The starting design is a nanobody (VHH) of 126 residues, modelled against a DUF2922 domain-containing protein from Thermoanaerobacteraceae, possibly just one domain of it. Every structure and binding effect described here is a computational prediction, not a measurement.

Target sequence: MAVQLQMNFKNKLGSNFRINVDNALETLTDDQVKTAMETIISKNIFDTSGGELVEAVSASLVSTTEKEFAVK

Starting design: QVQLVESGGGLVQPGGSLRLSCAASGSSFDLIVSGWYRQAPGKQRELVAHITSYGSTKYADSVKGRFTISRDNAKNTVYLQMNSLKPEDTAVYYCNELRVPRVYRGSPSVEGYFSWGQGTQVTVSS

Folding the sequences together gives this model.
């Protein structure tokens, strides 16, 4: 089972930009996630089509399960 | 992906000190947060301390005033100074880093990752 942290931001022009992070712990706290997002904004390292990231919008942990079908 | 290698664990008496190190190699992704977690037998892995790439720190209440997290960016290494150790601090200690790609144009998203070390045992026993 893969657990992914998805962090959504708003860029300067108001468009959404998402950072997906693999290998997340299910026990991440709101404060840990908030700290990561604030640090990402402060580093200003993304050149999105709508400019720099300026605001943290939302975040979630996403689990994925797979069922393999026989198709041969 | 970054490789993380912890060191500095061992057996120590109550009241003693240890300094854990975590050396990172093999990544061009930008560091966002470094942290130390611990896991005692039969318990969930818990955050001990973290430090952002700008040096801001946070600590679990159980270790405040006894543990200090720091980072040497030139050596790409994060440290945990553990003083006044107690039997309750006995655990495997894991370092962890959140890293993201530096620049990505034209895409509505990018992929970052948490990386984990293999852990180092700390045992506090009289």
């Amino acid at each position: 089972m893969a657990v992914q942290l998805q962090m959504n931001f708003k860029n300067k022009l108001g468009s959404n930009f998402r950072i997906n992070v693999d290998n997340a712990l299910e026990t991440l706290t709101d404060d840990q996630v908030k700290t990561a997002m604030e640090t990402i904004i402060s580093k200003n390292i993304f050149d999105t089509s709508g400019g720099e990231l300026v605001e943290a919008v939302s975040a979630s942990l996403v689990s994925t399960t797979e069922k393999e079908f026989a198709v041969k | 992906q970054v490789q993380l290698v912890e060191s500095g664990g061992g057996l120590v008496q109550p009241g003693g000190s240890l300094r854990l190190s975590c050396a990172a190699s093999g990544s061009s992704f930008d560091l966002i947060v470094s942290g130390w977690y611990r896991q005692a037998p039969g318990k969930q892995r818990e955050l001990v301390a973290h430090i952002t790439s700008y040096g801001s720190t946070k600590y679990a209440d159980s270790v405040k005033g006894r543990f200090t997290i720091s980072r040497d960016n030139a050596k790409n290494t994060v440290y945990l100074q553990m003083n006044s150790l107690k039997p309750e601090d006995t655990a495997v200690y894991y370092c962890n880093e959140l890293r993201v790609p530096r620049v990505y144009r034209g895409s509505p998203s990018v992929e970052g990752y948490f990386s984990w070390g293999q852990g180092t045992q700390v045992t506090v026993s009289s």

Numbering runs sequentially along each chain, without an antibody scheme. The binder's CDR3 lies alongside a target strand, making backbone hydrogen bonds to target Arg18, Asn20 and Asp22, while binder Val110 and Phe114 cover largely nonpolar patches. CDR1 and CDR2 meet a helical face running from target Asp31 to Lys43. From the binder's framework, Tyr37, Leu47 and Trp116 rest around target Leu25 and Gln32.

Each mutant is made from, and compared with, the best design so far, called the parent. All mutations are in the binder.

## Mutant 1: Tyr54Phe and Val103Tyr

In CDR2, Tyr54 lies against target Thr39, Ser42 and Lys43, hydrogen bonding to the backbone of the latter two. Val103 in CDR3 grazes target Ile45 and Asp47. The mutant ranks higher and becomes the parent.

Phe54 keeps the packing without the hydrogen bonds, suggesting that the ring matters more than the hydroxyl. Tyr103 finds no steady partner and binder Arg105 stops packing against target Asp47, so the contacts leave the gain unexplained.

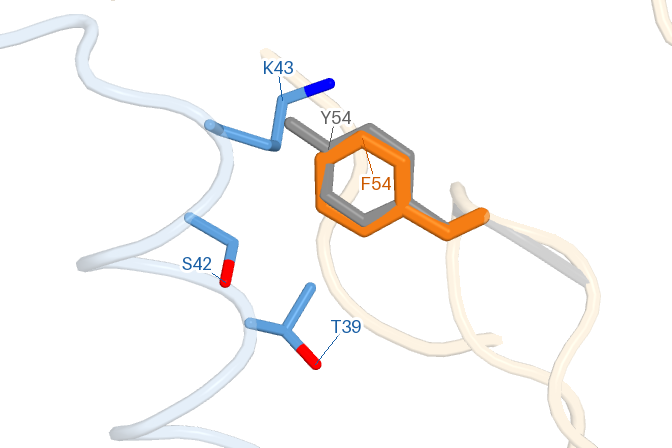
Tyr54Phe beside target Thr39, Ser42 and Lys43, with the old side chain gray, the new one orange and target residues blue. Each close-up shows one of several predicted models, with close polar atoms joined by dashes; the text counts only contacts that most of the models share.

## Mutant 2: Lys58Phe and Tyr113Val

Lys58 in CDR2 forms a salt bridge with target Asp31, and Tyr113 in CDR3 brushes target Val21 and Asp22. Predicted binding is essentially unchanged, and the parent stays.

Phe58 makes no lasting contact, and the backbone bonds to target Asp22 disappear. The salt bridge therefore seems dispensable here.

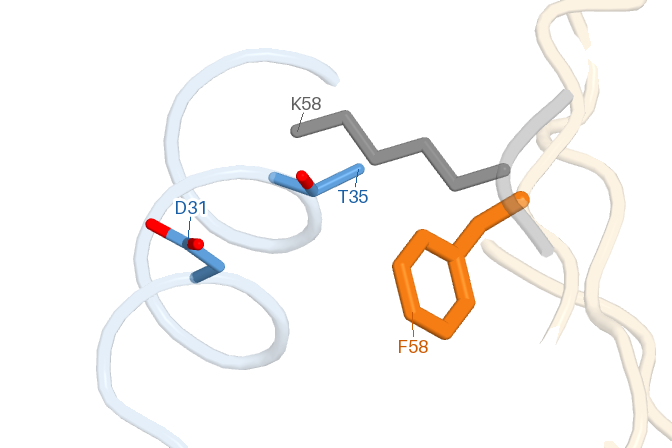
Lys58Phe with target Asp31 and Thr35.

## Mutant 3: Asp30Tyr and Leu98Trp

Asp30 in CDR1 rests on target Lys43 and Ile45, and Leu98 in CDR3 on target Val21. The mutant scores far below the parent.

It cannot be placed reliably on the target. Tryptophan may be too bulky for the leucine's space, though either mutation could be responsible.

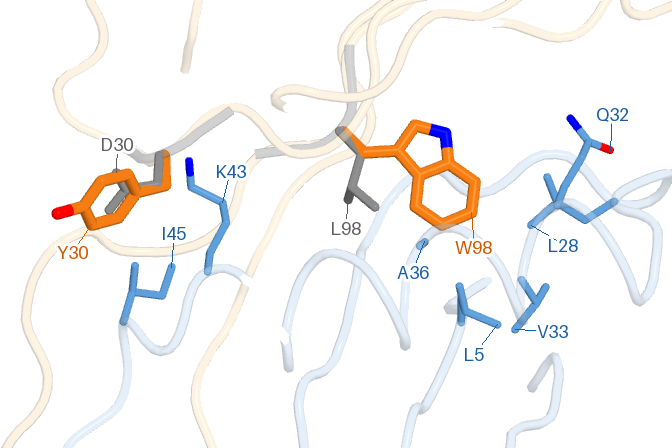
Leu98Trp and Asp30Tyr amid target residues including Leu28, Ala36, Lys43 and Ile45.

## Mutant 4: Pro101Ile and Ser107Met

Both CDR3 residues make only glancing contact, Pro101 with target Ile45 and Phe46, and Ser107 with target Phe17. Predicted affinity is lower.

Neither replacement engages the target steadily, and binder Glu111 loses its hold on target Asn20. A change in loop shape, perhaps from removing the rigid proline, could explain this distant effect.

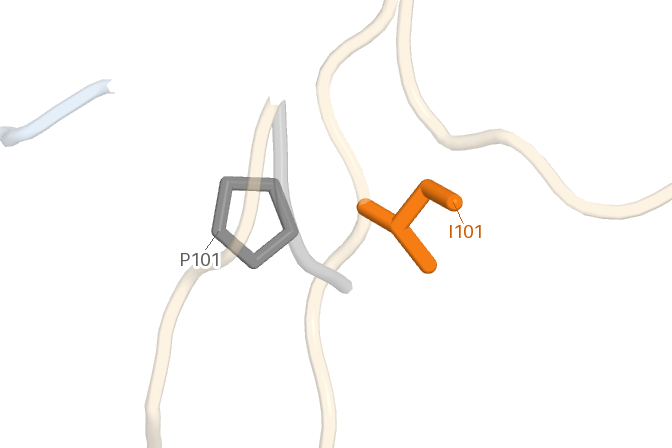
Pro101Ile, with the parent laid onto the mutant's pose and no target residue near enough to draw.

## Mutant 5: Phe54Arg and Val100Leu

Phe54 covers target Thr39, Ser42 and Lys43, while Val100 in CDR3 touches target Phe46. This mutant is a poorer predicted binder.

Leu100 additionally reaches target Ile19 and Ile40, but Arg54 holds only target Ser42, with a hydrogen bond, and CDR1 loses some helix contact. Trading a ring for a positive charge near target Lys43 may outweigh anything the leucine adds.

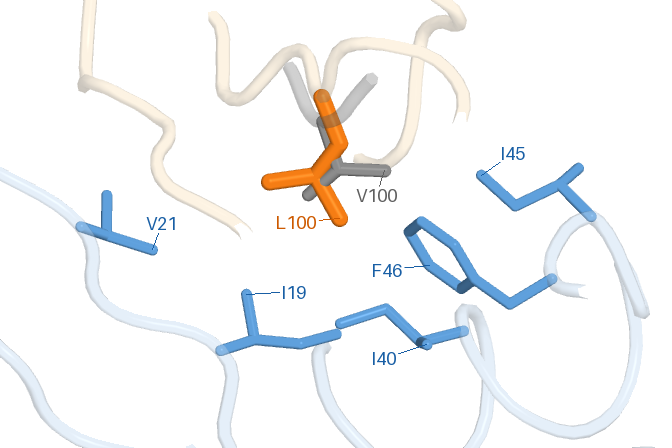
Val100Leu among target Ile19, Val21, Ile40, Ile45 and Phe46.

## Mutant 6: Phe54Tyr and Glu111Ser

Phe54, on the target helix, regains its hydroxyl. Glu111 in CDR3 leans on and hydrogen bonds to target Asn20, close to the like charge of target Asp22. The pair ranks lower.

Tyr54 recovers its hydrogen bonds but leaves target Thr39, and Ser111 scarcely reaches target Asn20. Lost packing at either site could be the cost.

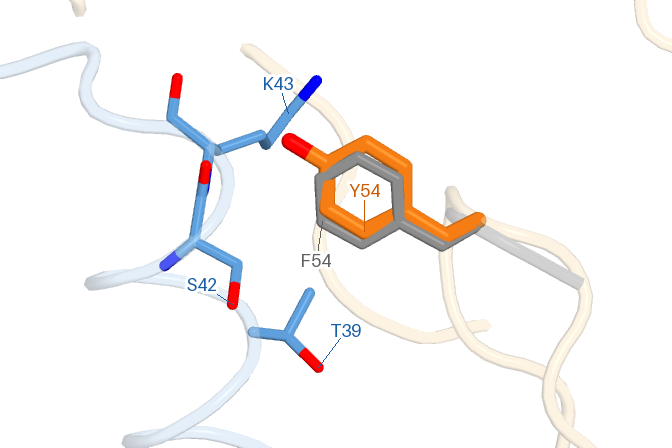
Phe54Tyr against target Thr39, Ser42 and Lys43.

## Mutant 7: Ile32Leu and Phe114Tyr

Ile32 in CDR1 nestles among target Ala36, Thr39, Ile40 and Lys43. Phe114 sits against target Leu5, Val21, Asn23, Ala24 and Leu28. Predicted binding is sharply reduced.

Leu32 loses target Ala36, and Tyr114 loses target Leu5 and Leu28. One or both sites probably fit so closely that a shifted branch or an added hydroxyl is disruptive.

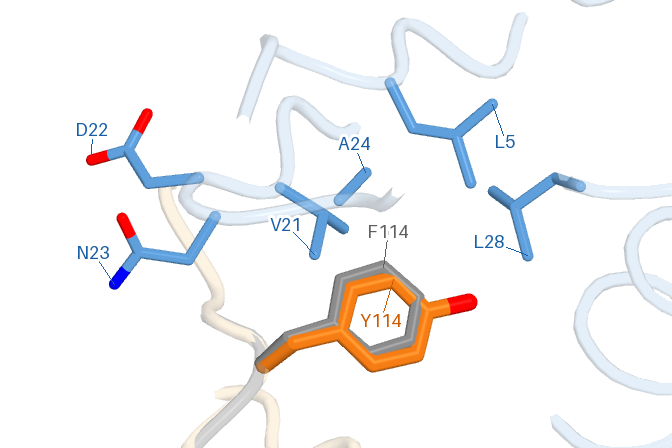
Phe114Tyr with target Leu5, Val21 to Ala24, and Leu28.

## Mutant 8: Asp30Met and Ser109Val

Asp30 contacts target Lys43 and Ile45, and Ser109 in CDR3 lies against target Arg18. The mutant scores about level with the parent, which is retained.

Met30 keeps only target Ile45, and Val109 still meets target Arg18. The more hydrophobic side chains apparently find nothing extra to bury.

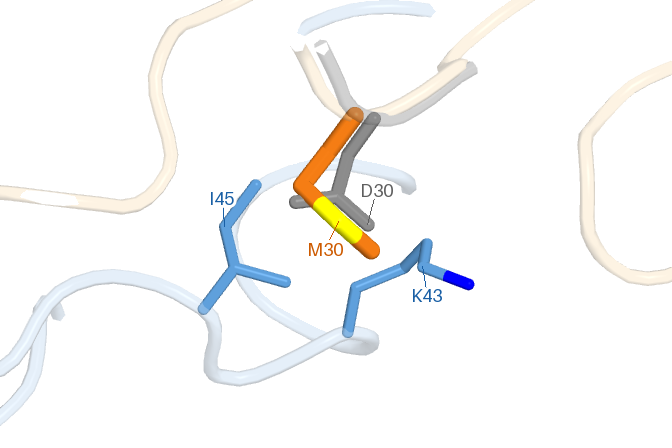
Asp30Met beside target Lys43 and Ile45.

## Mutant 9: His50Arg and Arg99Tyr

His50 in CDR2 rests on target Thr35, whereas Arg99 in CDR3 has no stable target contact. Predicted binding is improved, and both mutations are carried forward.

Arg50 only skims target Thr35, Tyr99 has no steady partner, and binder Lys58 loses its packing against target Asp31. These contacts do not explain the improvement.

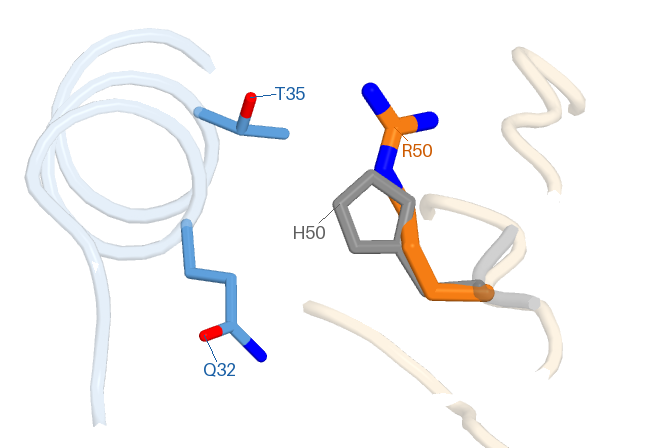
His50Arg near target Gln32 and Thr35.

## Mutant 10: Phe29Ser and Arg102Asp

Phe29 in CDR1 makes no consistent target contact, and Arg102 in CDR3 lightly touches target Ile45 and Phe46. The mutant ranks much lower than its parent.

No dependable pose emerges. Phe29 may support CDR1 from within, or the charge reversal may disfavor the approach to target Asp47.

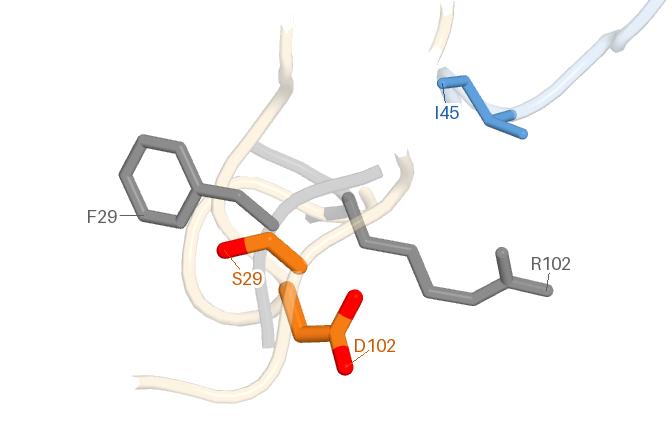
Arg102Asp and Phe29Ser, laid onto the parent's pose, with target Ile45.

## Mutant 11: Asp30Gly and Glu111Asn

Asp30 lies on target Lys43 and Ile45, while Glu111 both packs against and hydrogen bonds to target Asn20. The result is a lower predicted affinity.

Asn111 keeps the hydrogen bond without the packing, and Gly30 hardly meets its former partners. New contacts, from binder Leu31 to target Lys43 and binder Tyr103 to target Phe17, seem not to compensate for the shorter side chains.

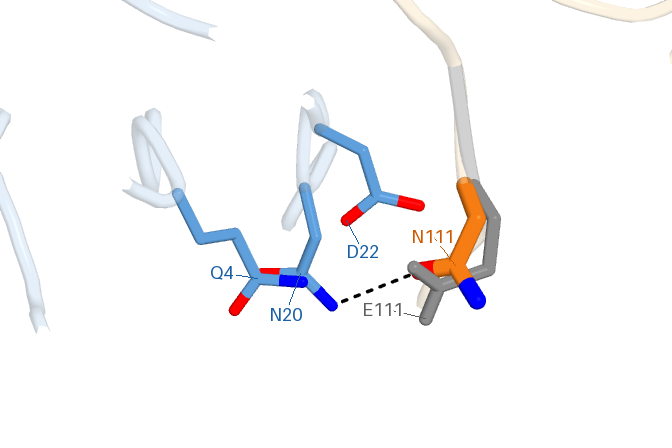
Glu111Asn with target Gln4, Asn20 and Asp22.

## Mutant 12: Ile32Glu and Gly112Leu

Ile32 fits against the target helix, and Gly112 in CDR3 pairs its backbone with target Asn20 and Asp22. This is a far poorer predicted binder.

Its placement is uncertain. Burying a carboxylate in a largely nonpolar site is costly, and a leucine could crowd the paired strands; either might account for the drop.

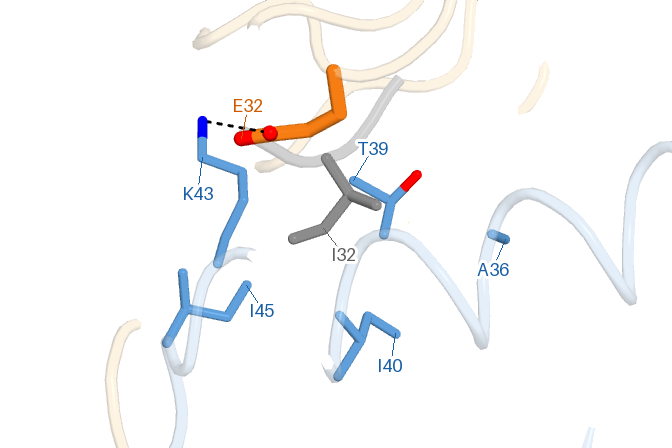
Ile32Glu among target Ala36, Thr39, Ile40, Lys43 and Ile45.

## Mutant 13: Tyr104Lys and Val110Pro

In this parent's CDR3, Tyr104 touches target Phe17. Val110 covers target Phe17, Ile19 and Phe46 and makes backbone bonds to target Arg18 and Asn20. The mutant scores above the parent and replaces it.

Pro110, which has no amide hydrogen to donate, keeps target Phe17 and Phe46 but loses the backbone bonds, and its neighbours also loosen from the strand. Lys104 merely grazes target Asp47.

Elsewhere, binder Tyr103 gains target Phe17, binder Arg102 settles on target Ile45, and binder Asp30 forms a salt bridge with target Lys43. The loop seems to rearrange, exchanging some strand pairing for side-chain packing, though neither mutation can be credited alone.

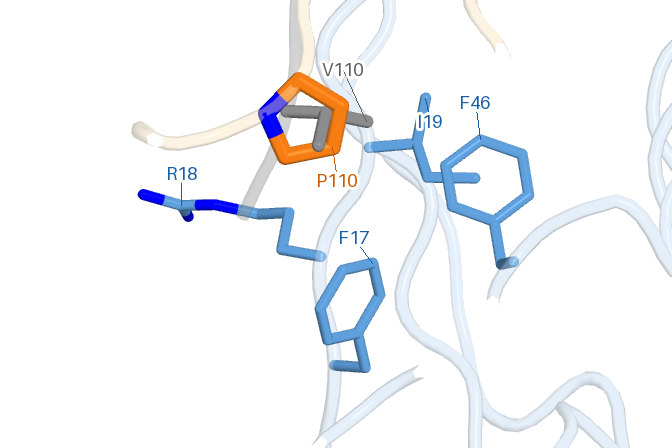
Val110Pro beside target Phe17, Arg18, Ile19 and Phe46.

## Mutant 14: Asp30Asn and Tyr113Phe

Asp30 now pairs its charge with target Lys43 and touches target Ile45. Tyr113 skims target Val21 and Asp22. Predicted affinity is much lower.

Asn30 retains only target Ile45, while Phe113 presses against target Asp22. The lost salt bridge is a plausible cause: methionine was tolerated at position 30 in a parent that lacked this bridge. An effect of Phe113 cannot be excluded.

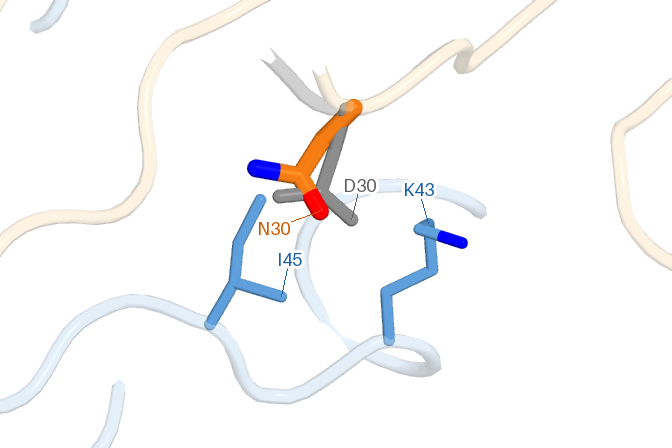
Asp30Asn with target Lys43 and Ile45.

## Mutant 15: Tyr103Val and Arg105Ser

Tyr103 now lies against target Phe17, Phe46, Asp47 and Thr48, with backbone bonds to target Ile45 and Asp47. Arg105 holds target Asp47 by backbone bond and salt bridge, and touches target Ser49. Predicted binding is reduced.

Val103 keeps just target Phe46 and the backbone bond to target Asp47, which Ser105 scarcely reaches. The smaller residues probably leave this target loop less well covered.

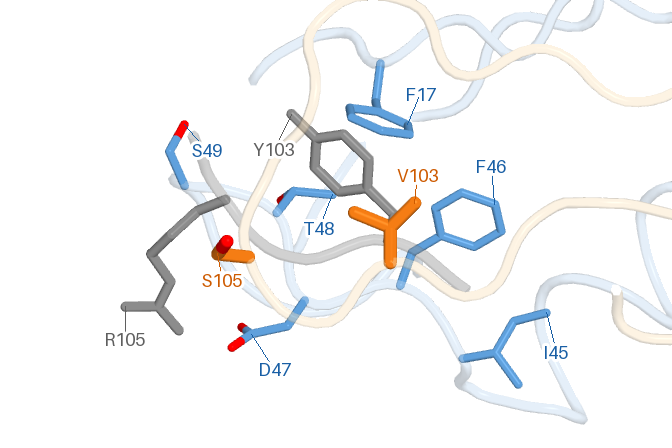
Tyr103Val and Arg105Ser with target Phe17 and Ile45 to Ser49.

## Mutant 16: Ser53Thr and Tyr103Glu

Ser53 in CDR2 brushes target Thr39 and Lys43, and Tyr103 spans target Phe17 and the loop around target Phe46. The mutant scores far below the parent.

Thr53 behaves much like the serine, but Glu103 has no steady contact, and binder Asp30 loses its salt bridge. A carboxylate likely suits neither the aromatic patch nor nearby target Asp47.

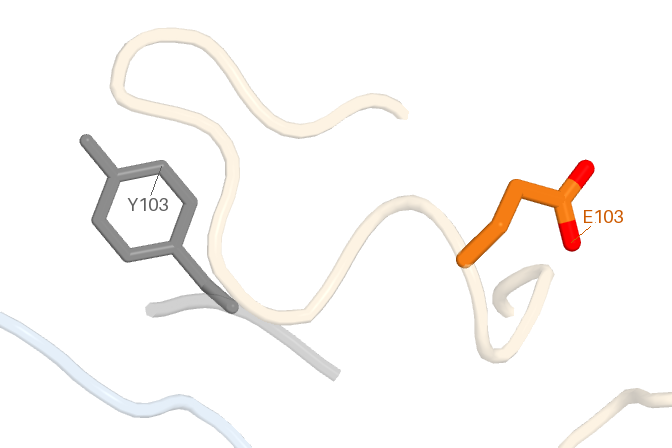
Tyr103Glu, with the parent laid onto the mutant's pose and no target residue near enough to draw.

## Mutant 17: Tyr103Gly and Phe114Tyr

Tyr103 sits by target Phe17 and Phe46, and Phe114 meets target Val21, Asn23, Ala24 and Leu28. Together the mutations give a much poorer predicted binder.

Tyr114 preserves its contacts this time, whereas Gly103 disengages and CDR1 loosens from the helix. That points toward the missing ring at 103, although Tyr114 was also part of an earlier large drop.

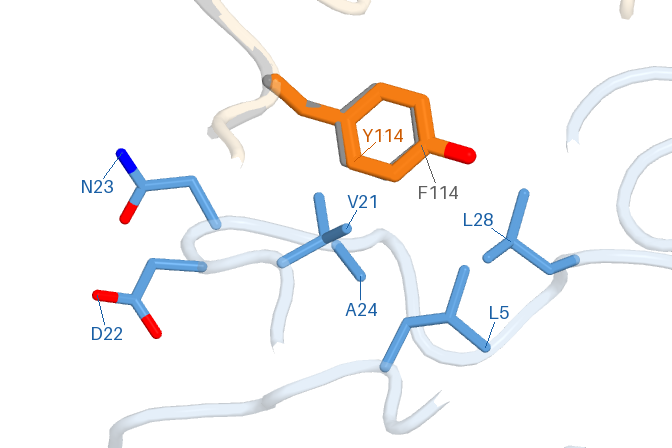
Phe114Tyr amid target Leu5, Val21 to Ala24, and Leu28.

## Mutant 18: Ser53Arg and Tyr103Asn

Ser53 sits at the fringe of target Thr39 and Lys43, while Tyr103 engages target Phe17 and Ile45 to Thr48. This mutant ranks far lower.

There is no trustworthy pose from which to read contacts. A small polar residue probably cannot replace the ring at 103, and Arg53 might also be repelled by target Lys43.

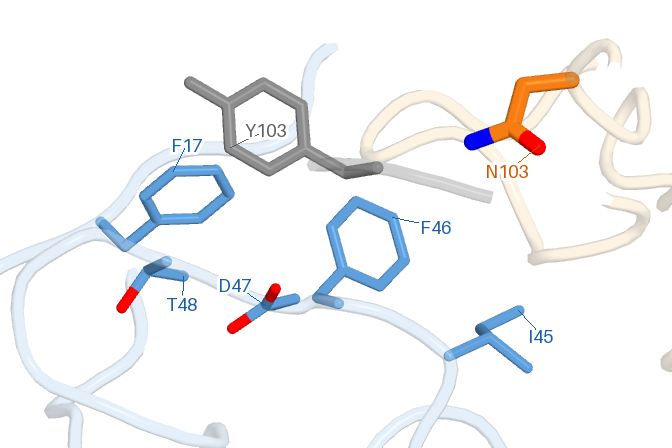
Tyr103Asn, laid onto the parent's pose, with target Phe17 and Ile45 to Thr48.

## The final design and what the target wants

Mutant 13 is the best design overall. It carries Tyr54Phe, Val103Tyr, His50Arg, Arg99Tyr, Tyr104Lys and Val110Pro, ranks far higher than the start, and has a confidently predicted interface.

Final design: QVQLVESGGGLVQPGGSLRLSCAASGSSFDLIVSGWYRQAPGKQRELVARITSFGSTKYADSVKGRFTISRDNAKNTVYLQMNSLKPEDTAVYYCNELYVPRYKRGSPSPEGYFSWGQGTQVTVSS

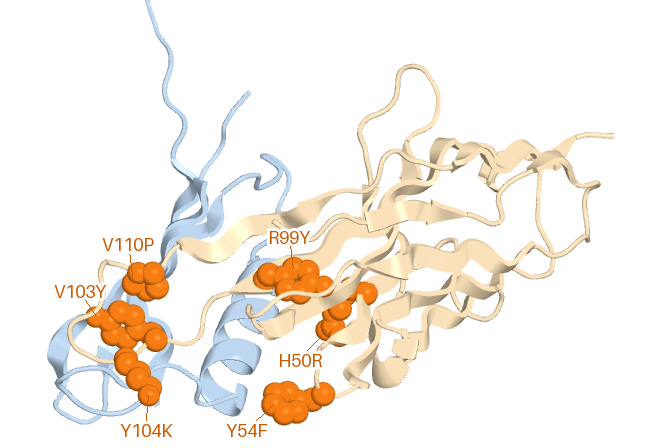
The final complex, with the target pale blue, the binder pale orange and side chains that differ from the start as orange spheres.

The predictions favor a binder that covers three target surfaces, though paired mutations make each residue's role an inference. On the helix, they favor closely fitting nonpolar side chains: binder Ile32 by target Ala36 and Ile40, and binder Phe54 across target Thr39, Ser42 and Lys43. In the final arrangement they also favor a negative charge at binder position 30, opposite target Lys43.

Along the strand, the favored binder keeps Gly112 for backbone pairing, with hydrophobic Leu98 and Phe114 around target Val21. At the patch formed by target Phe17 and Phe46, it offers aromatic Tyr103 and compact Val100 and Pro110, while its Arg105 pairs with neighbouring target Asp47. Tyr103 had no steady contact when it arrived, so a position's role can depend on the rest of the loop.

The predictions argue against charge at binder positions 32 and 54, extra bulk at 98 and 112, a hydroxyl on the ring at 114, and small or acidic residues at 103. They also advise care with binder Phe29 and Arg102, whose joint replacement was costly despite little target contact. Overall, they tolerate losing some hydrogen bonds, provided the close nonpolar fit is kept.